# Substitutions in a nanobody against a Pyrobaculum HEPN protein

The target is a HEPN domain-containing protein from Pyrobaculum.

Target sequence: MTLFYDFLWEAVRRPRIIIEYANQIGINLPPPPEDFYMRLEYVAKAAKLILEIERDDSVFWRSRCIDAKRFYIEASQDLREMGIVLEDFNLC

Starting nanobody sequence: QVQLQESGGGLVQAGGSLRLSCAAAGRTSSILVVGWFRQAPGKEREFVGTMFLRRGRTYYADSVKGRFIISRDNAKNTVYLQMNSLKPEDTAVYYCAAKVPGVGKPGEFDYWGQGTQVTVSS

This is the structural model for those sequences.
Amino acid sequence: MTLFYDFLWEAVRRPRIIIEYANQIGINLPPPPEDFYMRLEYVAKAAKLILEIERDDSVFWRSRCIDAKRFYIEASQDLREMGIVLEDFNLC
Amino acid sequence: QVQLQESGGGLVQAGGSLRLSCAAAGRTSSILVVGWFRQAPGKEREFVGTMFLRRGRTYYADSVKGRFIISRDNAKNTVYLQMNSLKPEDTAVYYCAAKVPGVGKPGEFDYWGQGTQVTVSS
Repeated sequence: MTLFYDFLWEAVRRPRIIIEYANQIGINLPPPPEDFYMRLEYVAKAAKLILEIERDDSVFWRSRCIDAKRFYIEASQDLREMGIVLEDFNLC
Repeated sequence: QVQLQESGGGLVQAGGSLRLSCAAAGRTSSILVVGWFRQAPGKEREFVGTMFLRRGRTYYADSVKGRFIISRDNAKNTVYLQMNSLKPEDTAVYYCAAKVPGVGKPGEFDYWGQGTQVTVSS
């Protein structure tokens, strides 16, 4: 994965990769749901939490934040049509 | 109210192709999302793919990505599942489902078809 945006979309299919990522930085995520669109909400919330905890405003953090924000906005649009409303991203 | 009817199932040899149809009737303009699911004997229902109708965005299960294509014909209120490079493990009853605003629980599809059998022989 060369971009965090692509990593997040892969994590929707394979939640283990974001769970392992989170564990390496001290975050213990709950078990992922089995339904695909509930995984979308799961990954969106995980991405936001990871960026909140890792926040250092470095170029690298900001680059990941921009990618995560893009993912979060796209996920929010789809989740809303399934009746699920995410909180505002509010990081970058 | 929305009614869904699948069609196009049948017997096909491995490597073959089949196109399923999901015809919608009733308040079809209210449908936001159409999903395809399948259930093989003795297994739980499995997600196949979805189409978000307003933006045309599609999502596919890993097991079918690159082989299955969801498309639609708005004039006929019909969503299709084109299944290519079929394998014996694709054998299942296939269901289409629809999400409508304000009906049912968030994150769940509200209306379901009765299913169509797909059998892939080796």

All structures and effects on binding described here are computed rather than measured.

## Round 1

What does p.Leu32Pro + p.Pro106Ile do to the starting nanobody?

Predicted binding is far weaker. Originally, Leu32 in the binder's CDR1 rests against target Glu81, and Pro106 in CDR3 against target Gly83. The variant cannot be placed reliably, so its contacts are unknown. Proline may distort CDR1, or isoleucine may fit poorly. The starting sequence remains the working design.

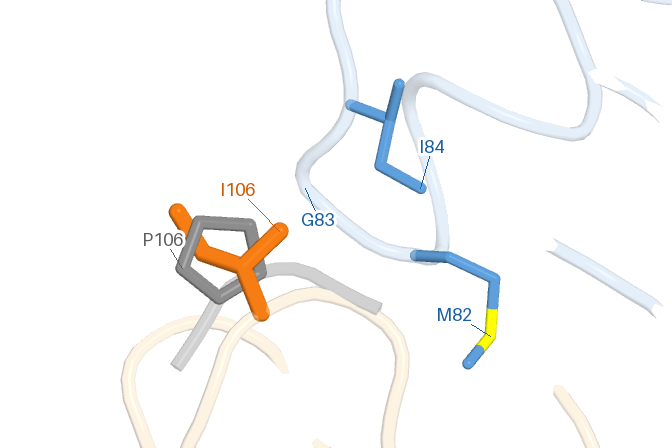
Binder p.Pro106Ile is shown near target Met82, Gly83 and Ile84, with the old side chain gray, the new one orange and target residues blue. The close-ups each come from a single predicted structure, whose polar contacts are dashed; only those that persist from model to model count as bonds in the text.

## Round 2

How does CDR3 respond to p.Lys99Leu + p.Pro106Ser + p.Asp110Gln?

The modelled interface deteriorates sharply, and the set is dropped. Binder Lys99 and Pro106 ordinarily touch target Met82 and Gly83, respectively, while binder Asp110 has no consistent partner. With no dependable arrangement for the variant, the loss cannot be traced to any one substitution.

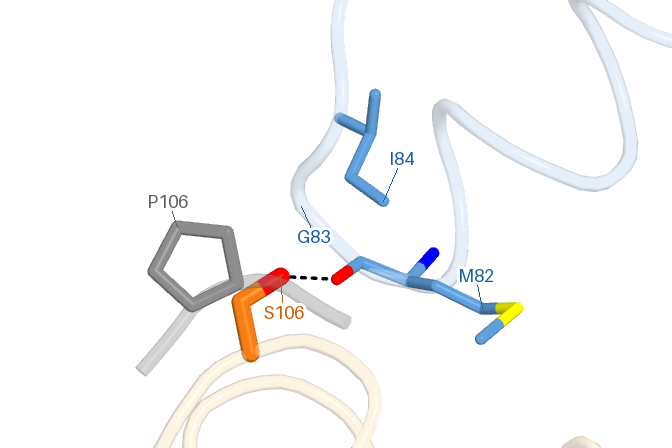
Binder p.Pro106Ser appears beside target Met82, Gly83 and Ile84.

## Round 3

What follows from p.Phe52Thr + p.Arg55His in CDR2?

Predicted binding is about the same, and the working design stays as it is. Binder Phe52 lies against target Asp78, Glu81 and Met82, whereas threonine only grazes Asp78. Histidine gives up binder Arg55's contact with target Gln77 and its salt bridge to Asp78.

Meanwhile, target Tyr37 trades a hydrogen bond with the binder's Gly107 backbone for one with Thr50, which also packs against it. This may offset the losses, although binder Asp62 now approaches the similarly charged target Glu10.

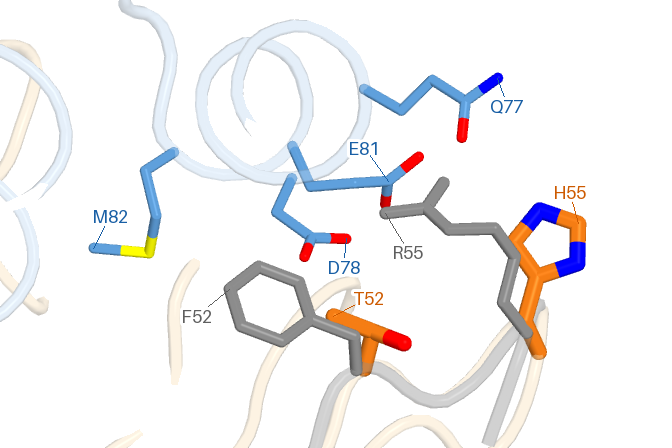
Binder p.Phe52Thr + p.Arg55His is drawn with target Gln77, Asp78, Glu81 and Met82.

## Round 4

What happens when p.Phe52Tyr adds a hydroxyl to this CDR2 ring?

The modelled interaction gets weaker, so phenylalanine stays. The nanobody sits differently: Tyr52 leaves target Asp78 and Glu81, touches Asp35, Tyr37 and Met82, and hydrogen-bonds to target Asp35 and the Met38 backbone. The shift suggests that the original site accommodates the hydroxyl poorly.

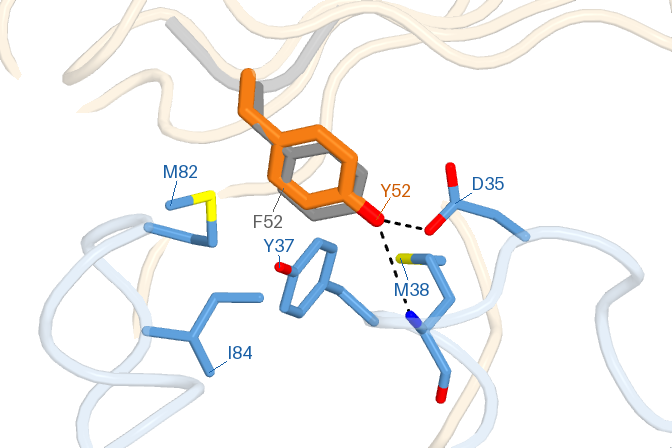
Binder p.Phe52Tyr is shown with target Asp35, Tyr37, Met38, Met82 and Ile84, the old binder overlaid on the new pose.

## Round 5

How does the nanobody fare with p.Phe52Pro + p.Gly107Asp?

It is expected to be a much weaker binder, and the pair is discarded. In the working design, Gly107 in CDR3 hydrogen-bonds through its backbone to target Tyr37 and the Met82 backbone. The variant has no trustworthy placement. Aspartate may crowd that close approach, while proline removes the binder's Phe52 ring and could bend CDR2.

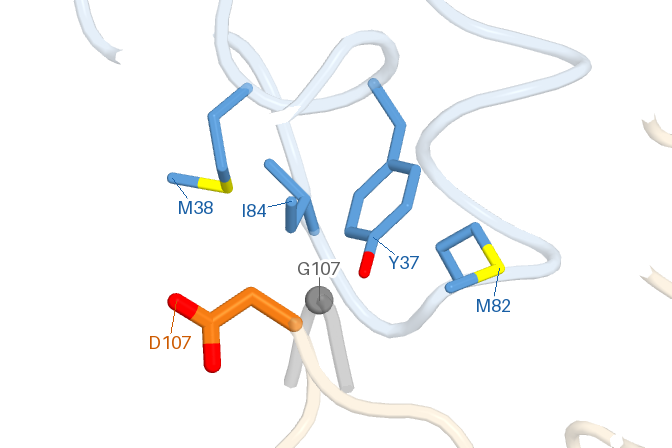
Binder p.Gly107Asp is overlaid on the earlier pose, near target Tyr37, Met38, Met82 and Ile84.

## Round 6

What is the effect of reversing a CDR2 charge with p.Arg55Asp?

The modelled interaction becomes much weaker, so arginine is retained. Binder Arg55 forms a salt bridge with target Asp78, and no convincing complex emerges with aspartate. Since round 3 loses that bridge at little net cost, the likelier problem is repulsion from the acidic target helix carrying Asp78 and Glu81.

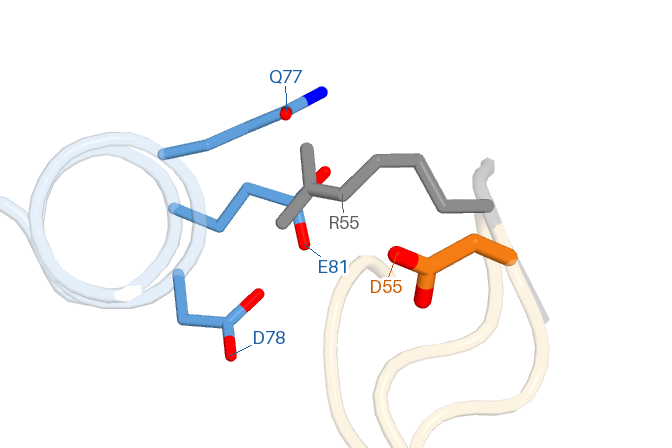
Binder p.Arg55Asp appears with target Gln77, Asp78 and Glu81.

## Round 7

What comes of removing a CDR3 side chain through p.Lys99Gly?

Predicted binding weakens greatly, and lysine stays. Binder Lys99 leans on target Met82, while the variant's position is unresolved. Glycine plausibly both removes the packing offered by lysine's hydrocarbon stem and loosens the loop. Losing this lysine may also contribute in round 2.

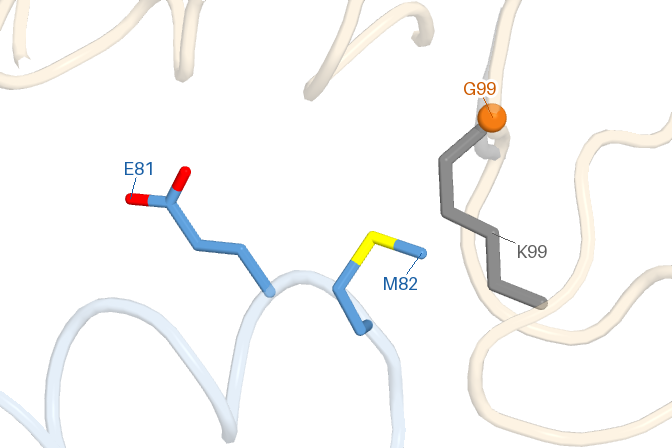
Binder p.Lys99Gly is drawn beside target Glu81 and Met82.

## Round 8

How does p.Tyr59Trp + p.Gly107Ala compare with the working design?

Its modelled interface is far worse, and neither substitution is kept. Binder Tyr59 in CDR2 contacts target Trp9 and Phe36 and hydrogen-bonds to Asp78. Both replacements add bulk, so crowding there or at binder position 107 is possible, but the variant yields no reliable geometry to check.

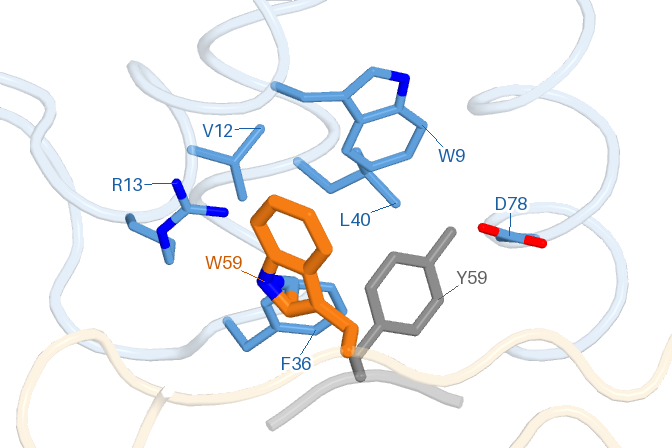
Binder p.Tyr59Trp is shown among target Trp9, Val12, Arg13, Phe36, Leu40 and Asp78.

## Round 9

What results from altering every CDR with p.Val33Ile + p.Arg57Trp + p.Phe109Ser?

A much weaker binder is predicted, and the set is abandoned. Beforehand, binder Val33 touches target Glu81 and Met82, binder Arg57 pairs with target Glu74 and Asp78, and binder Phe109 covers target Tyr37 and Met82. The new contacts are uncertain. Lost charge, added bulk or lost hydrophobic packing could each matter.

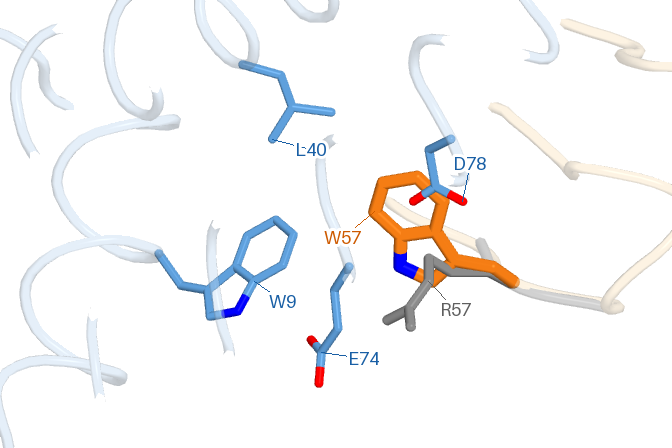
Binder p.Arg57Trp is superimposed on the earlier pose, with target Trp9, Leu40, Glu74 and Asp78.

## Round 10

Where does p.Phe52Glu + p.Arg55Lys lead?

The modelled interface deteriorates severely, leaving the working design unchanged. Lysine preserves the binder's positive charge at position 55, but glutamate puts a negative one where Phe52 meets target Asp78 and Glu81. Repulsion is a reasonable inference, though the variant settles into no clear binding mode.

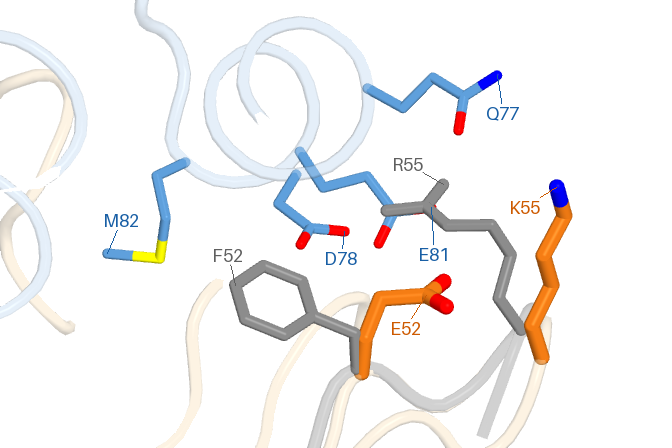
Binder p.Phe52Glu + p.Arg55Lys is overlaid on the earlier pose, beside target Gln77, Asp78, Glu81 and Met82.

## Round 11

What does the combination p.Phe52Tyr + p.Phe109Asp produce?

Predicted binding is far weaker, and the pair is set aside. Tyrosine is already unfavorable alone, and aspartate replaces the binder ring lying against target Tyr37 and Met82. A charge on that hydrophobic patch probably adds to the harm, although no credible complex is available to show it.

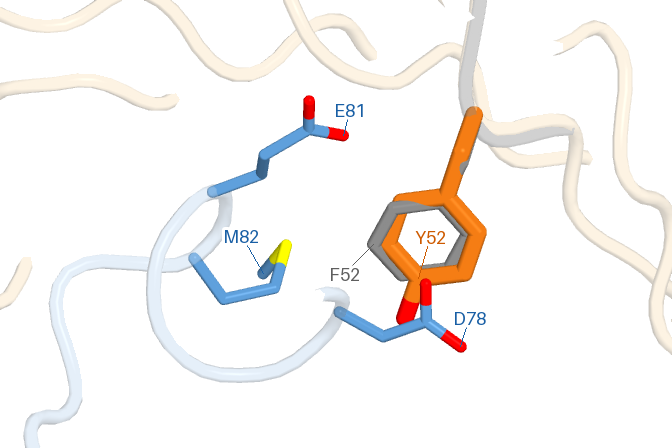
Binder p.Phe52Tyr is placed on the earlier pose, with target Asp78, Glu81 and Met82.

## Round 12

What happens when p.Tyr59Phe removes a hydroxyl from CDR2?

The modelled interface improves, and Phe59 enters the working design. The ring still meets target Trp9 and Phe36 but loses its contact and hydrogen bond with Asp78. Binder Thr50 and Phe52 gain packing against target Tyr37, whose hydrogen bond passes from binder Gly107 to Thr50.

The hydroxyl therefore appears dispensable. A buried polar group must repay the cost of leaving water, and removing this one may also let neighboring rings settle more snugly.

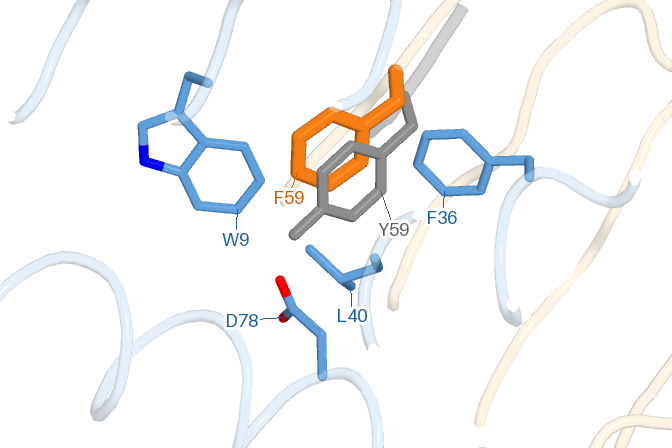
Binder p.Tyr59Phe appears among target Trp9, Phe36, Leu40 and Asp78.

## Round 13

How does the updated design respond to p.Arg54Ile + p.Pro106Ala + p.Phe109Leu?

The modelled interaction gets stronger, and all three are carried forward. In CDR2, Arg54 only brushes target Glu81, whereas Ile54 packs against it, and the backbones of binder Leu53 and Ile54 now hydrogen-bond to it. In CDR3, Ala106 keeps the contact with target Gly83, and Leu109 those with target Tyr37 and Met82.

Target Tyr37 also gains binder Val33 as a neighbor and loses Phe47, while binder Phe52 reaches target Phe36. Backbone amides suit a carboxylate, so the bonds to Glu81 may help, but no single substitution can be credited.

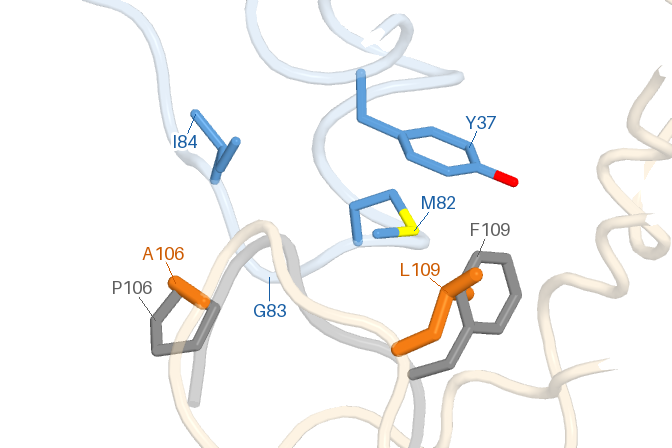
Binder p.Pro106Ala + p.Phe109Leu is drawn with target Tyr37, Met82, Gly83 and Ile84.

## Round 14

What does p.Phe52Trp + p.Arg55Leu do in CDR2?

It makes predicted binding much weaker and is not adopted. Binder Phe52 now nestles among target Phe36, Tyr37, Asp78 and Glu81, where tryptophan may be too large. Leucine cannot reproduce Arg55's hydrogen bond to target Gln77 or salt bridge to Asp78. How the variant would dock remains unclear.

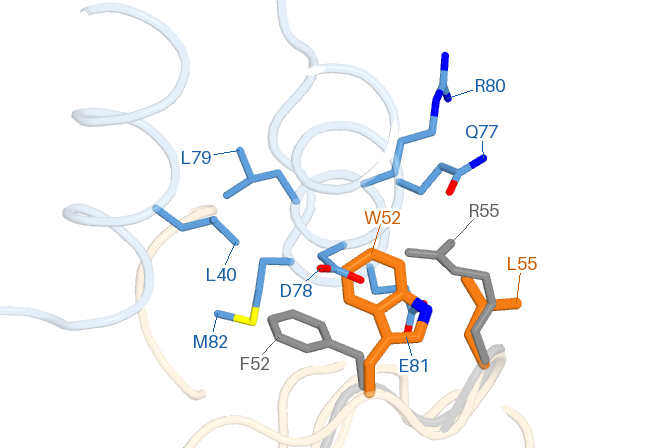
Binder p.Phe52Trp + p.Arg55Leu is overlaid on the earlier pose, near target Leu40 and Gln77 through Met82.

## Round 15

What is the result of p.Pro101Tyr + p.Leu109Tyr in CDR3?

The modelled interaction weakens drastically, so the working design stands. Binder Pro101 has no lasting target contact, while Leu109 sits against target Tyr37 and Met82. Phenylalanine and leucine both fit position 109, so tyrosine's hydroxyl may be unwelcome, or losing proline may reshape the loop. The variant's placement is too uncertain to decide.

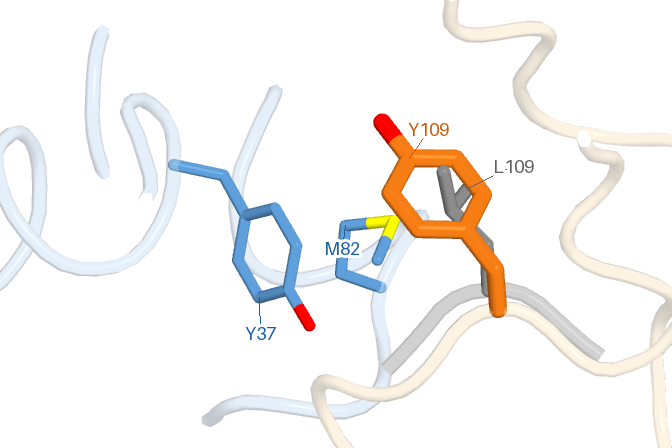
Binder p.Leu109Tyr is shown beside target Tyr37 and Met82.

## Round 16

How does p.Val33Met + p.Phe52Tyr turn out?

This variant is expected to bind far more weakly and is dropped. Binder Val33 and Phe52 both touch target Tyr37 and Glu81, so enlarging both may overfill a shared space. No dependable structure confirms this, but it agrees with tyrosine's showing in round 4.

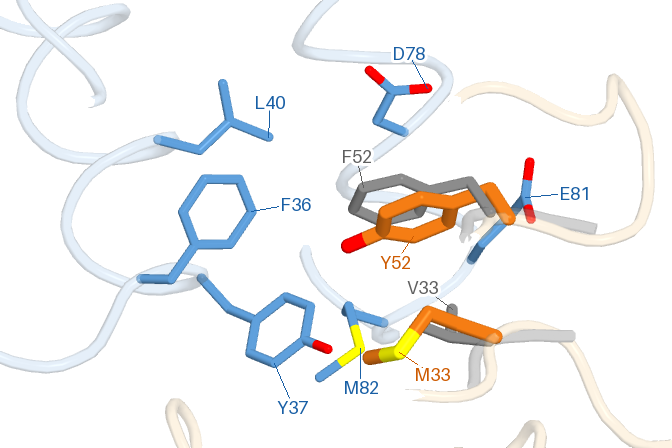
Binder p.Val33Met + p.Phe52Tyr is superimposed on the earlier pose, among target Phe36, Tyr37, Leu40, Asp78, Glu81 and Met82.

## Round 17

What follows from p.Phe59Tyr + p.Pro101Arg + p.Gly107Tyr?

The modelled interface deteriorates, and none is kept. Binder Tyr59 regains its hydrogen bond to target Asp78, while Arg101, like proline, finds no steady partner. Binder Tyr107 reaches target Met38, Glu41 and Ile84 and hydrogen-bonds to Glu41, and binder Arg57 adds packing against target Glu74.

However, glycine's backbone bond to target Met82 disappears, as does binder Ala106's contact with target Gly83. The new contacts may not repay that loss, and undoing round 12 probably costs something too.

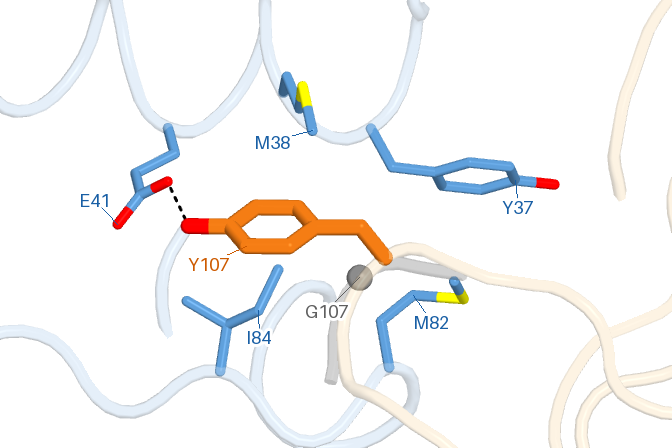
Binder p.Gly107Tyr appears with target Tyr37, Met38, Glu41, Met82 and Ile84.

## Round 18

What is the effect of p.Leu32His + p.Arg57Ser?

Predicted binding is stronger, and both join the working design. His32 in CDR1 touches target Glu81, as leucine does. In CDR2, Ser57 hydrogen-bonds to target Asp78, replacing arginine's packing against Trp9 and Asp78 and its salt bridges with Glu74 and Asp78.

Binder Arg55 gives up its hydrogen bond to target Gln77 and takes over the pairing with Glu74. One arginine may serve this acidic patch better than two close together, though the histidine's contribution is not isolated.

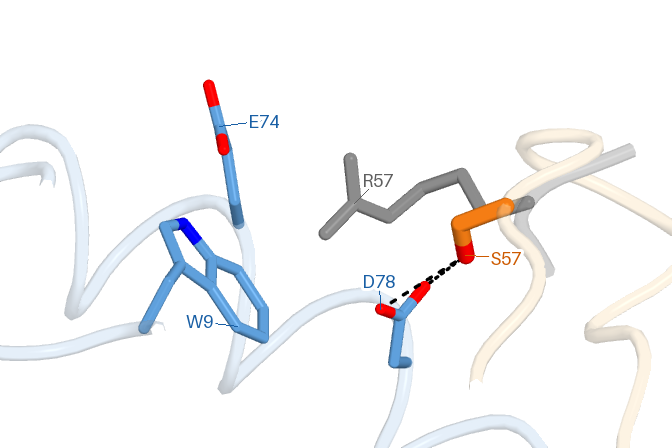
Binder p.Arg57Ser is drawn with target Trp9, Glu74 and Asp78.

## What the predictions favor

The best design carries p.Leu32His + p.Arg54Ile + p.Arg57Ser + p.Tyr59Phe + p.Pro106Ala + p.Phe109Leu. Its interface is modelled with confidence, and it is expected to be a far stronger binder than the starting nanobody.

Final sequence: QVQLQESGGGLVQAGGSLRLSCAAAGRTSSIHVVGWFRQAPGKEREFVGTMFLIRGSTFYADSVKGRFIISRDNAKNTVYLQMNSLKPEDTAVYYCAAKVPGVGKAGELDYWGQGTQVTVSS

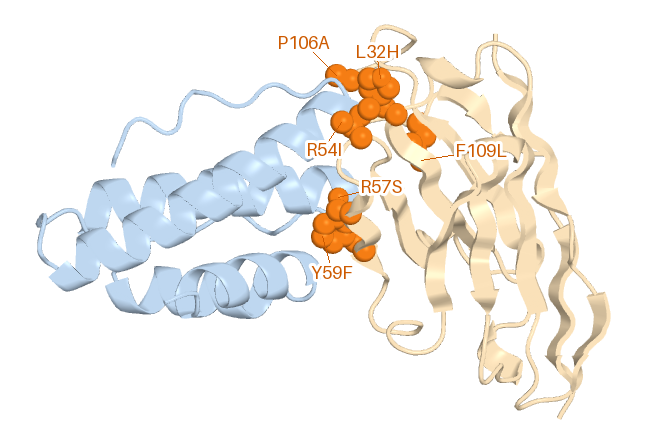
The whole final complex is shown with the target pale blue, the binder pale orange and side chains that differ from the start as orange spheres.

Along the target's acidic helix, the predictions favor a positive charge supported by neutral hydrogen-bond donors. Binder Arg55 pairs with target Glu74 and Asp78, and the small binder Ser57 bonds to Asp78. Target Glu81 is held by the binder backbone at positions 53 and 54, with His32 alongside.

On the target's hydrophobic surface, they favor nonpolar packing without extra bulk. Binder Phe59 meets target Trp9 and Phe36, binder Phe52 meets target Phe36 and Tyr37, and binder Val33 and Leu109 cover target Tyr37 and Met82. Near target Met82 and Gly83, CDR3 does best with the long Lys99, a compact residue at 106 and glycine at 107.

The clearest things to avoid in the binder, each tested alone, are aspartate at 55, glycine at 99 and tyrosine in place of phenylalanine at 52 or 59. Combined substitutions also argue, less directly, against acidic or oversized residues at 52, polar residues at 109 and any side chain at 107.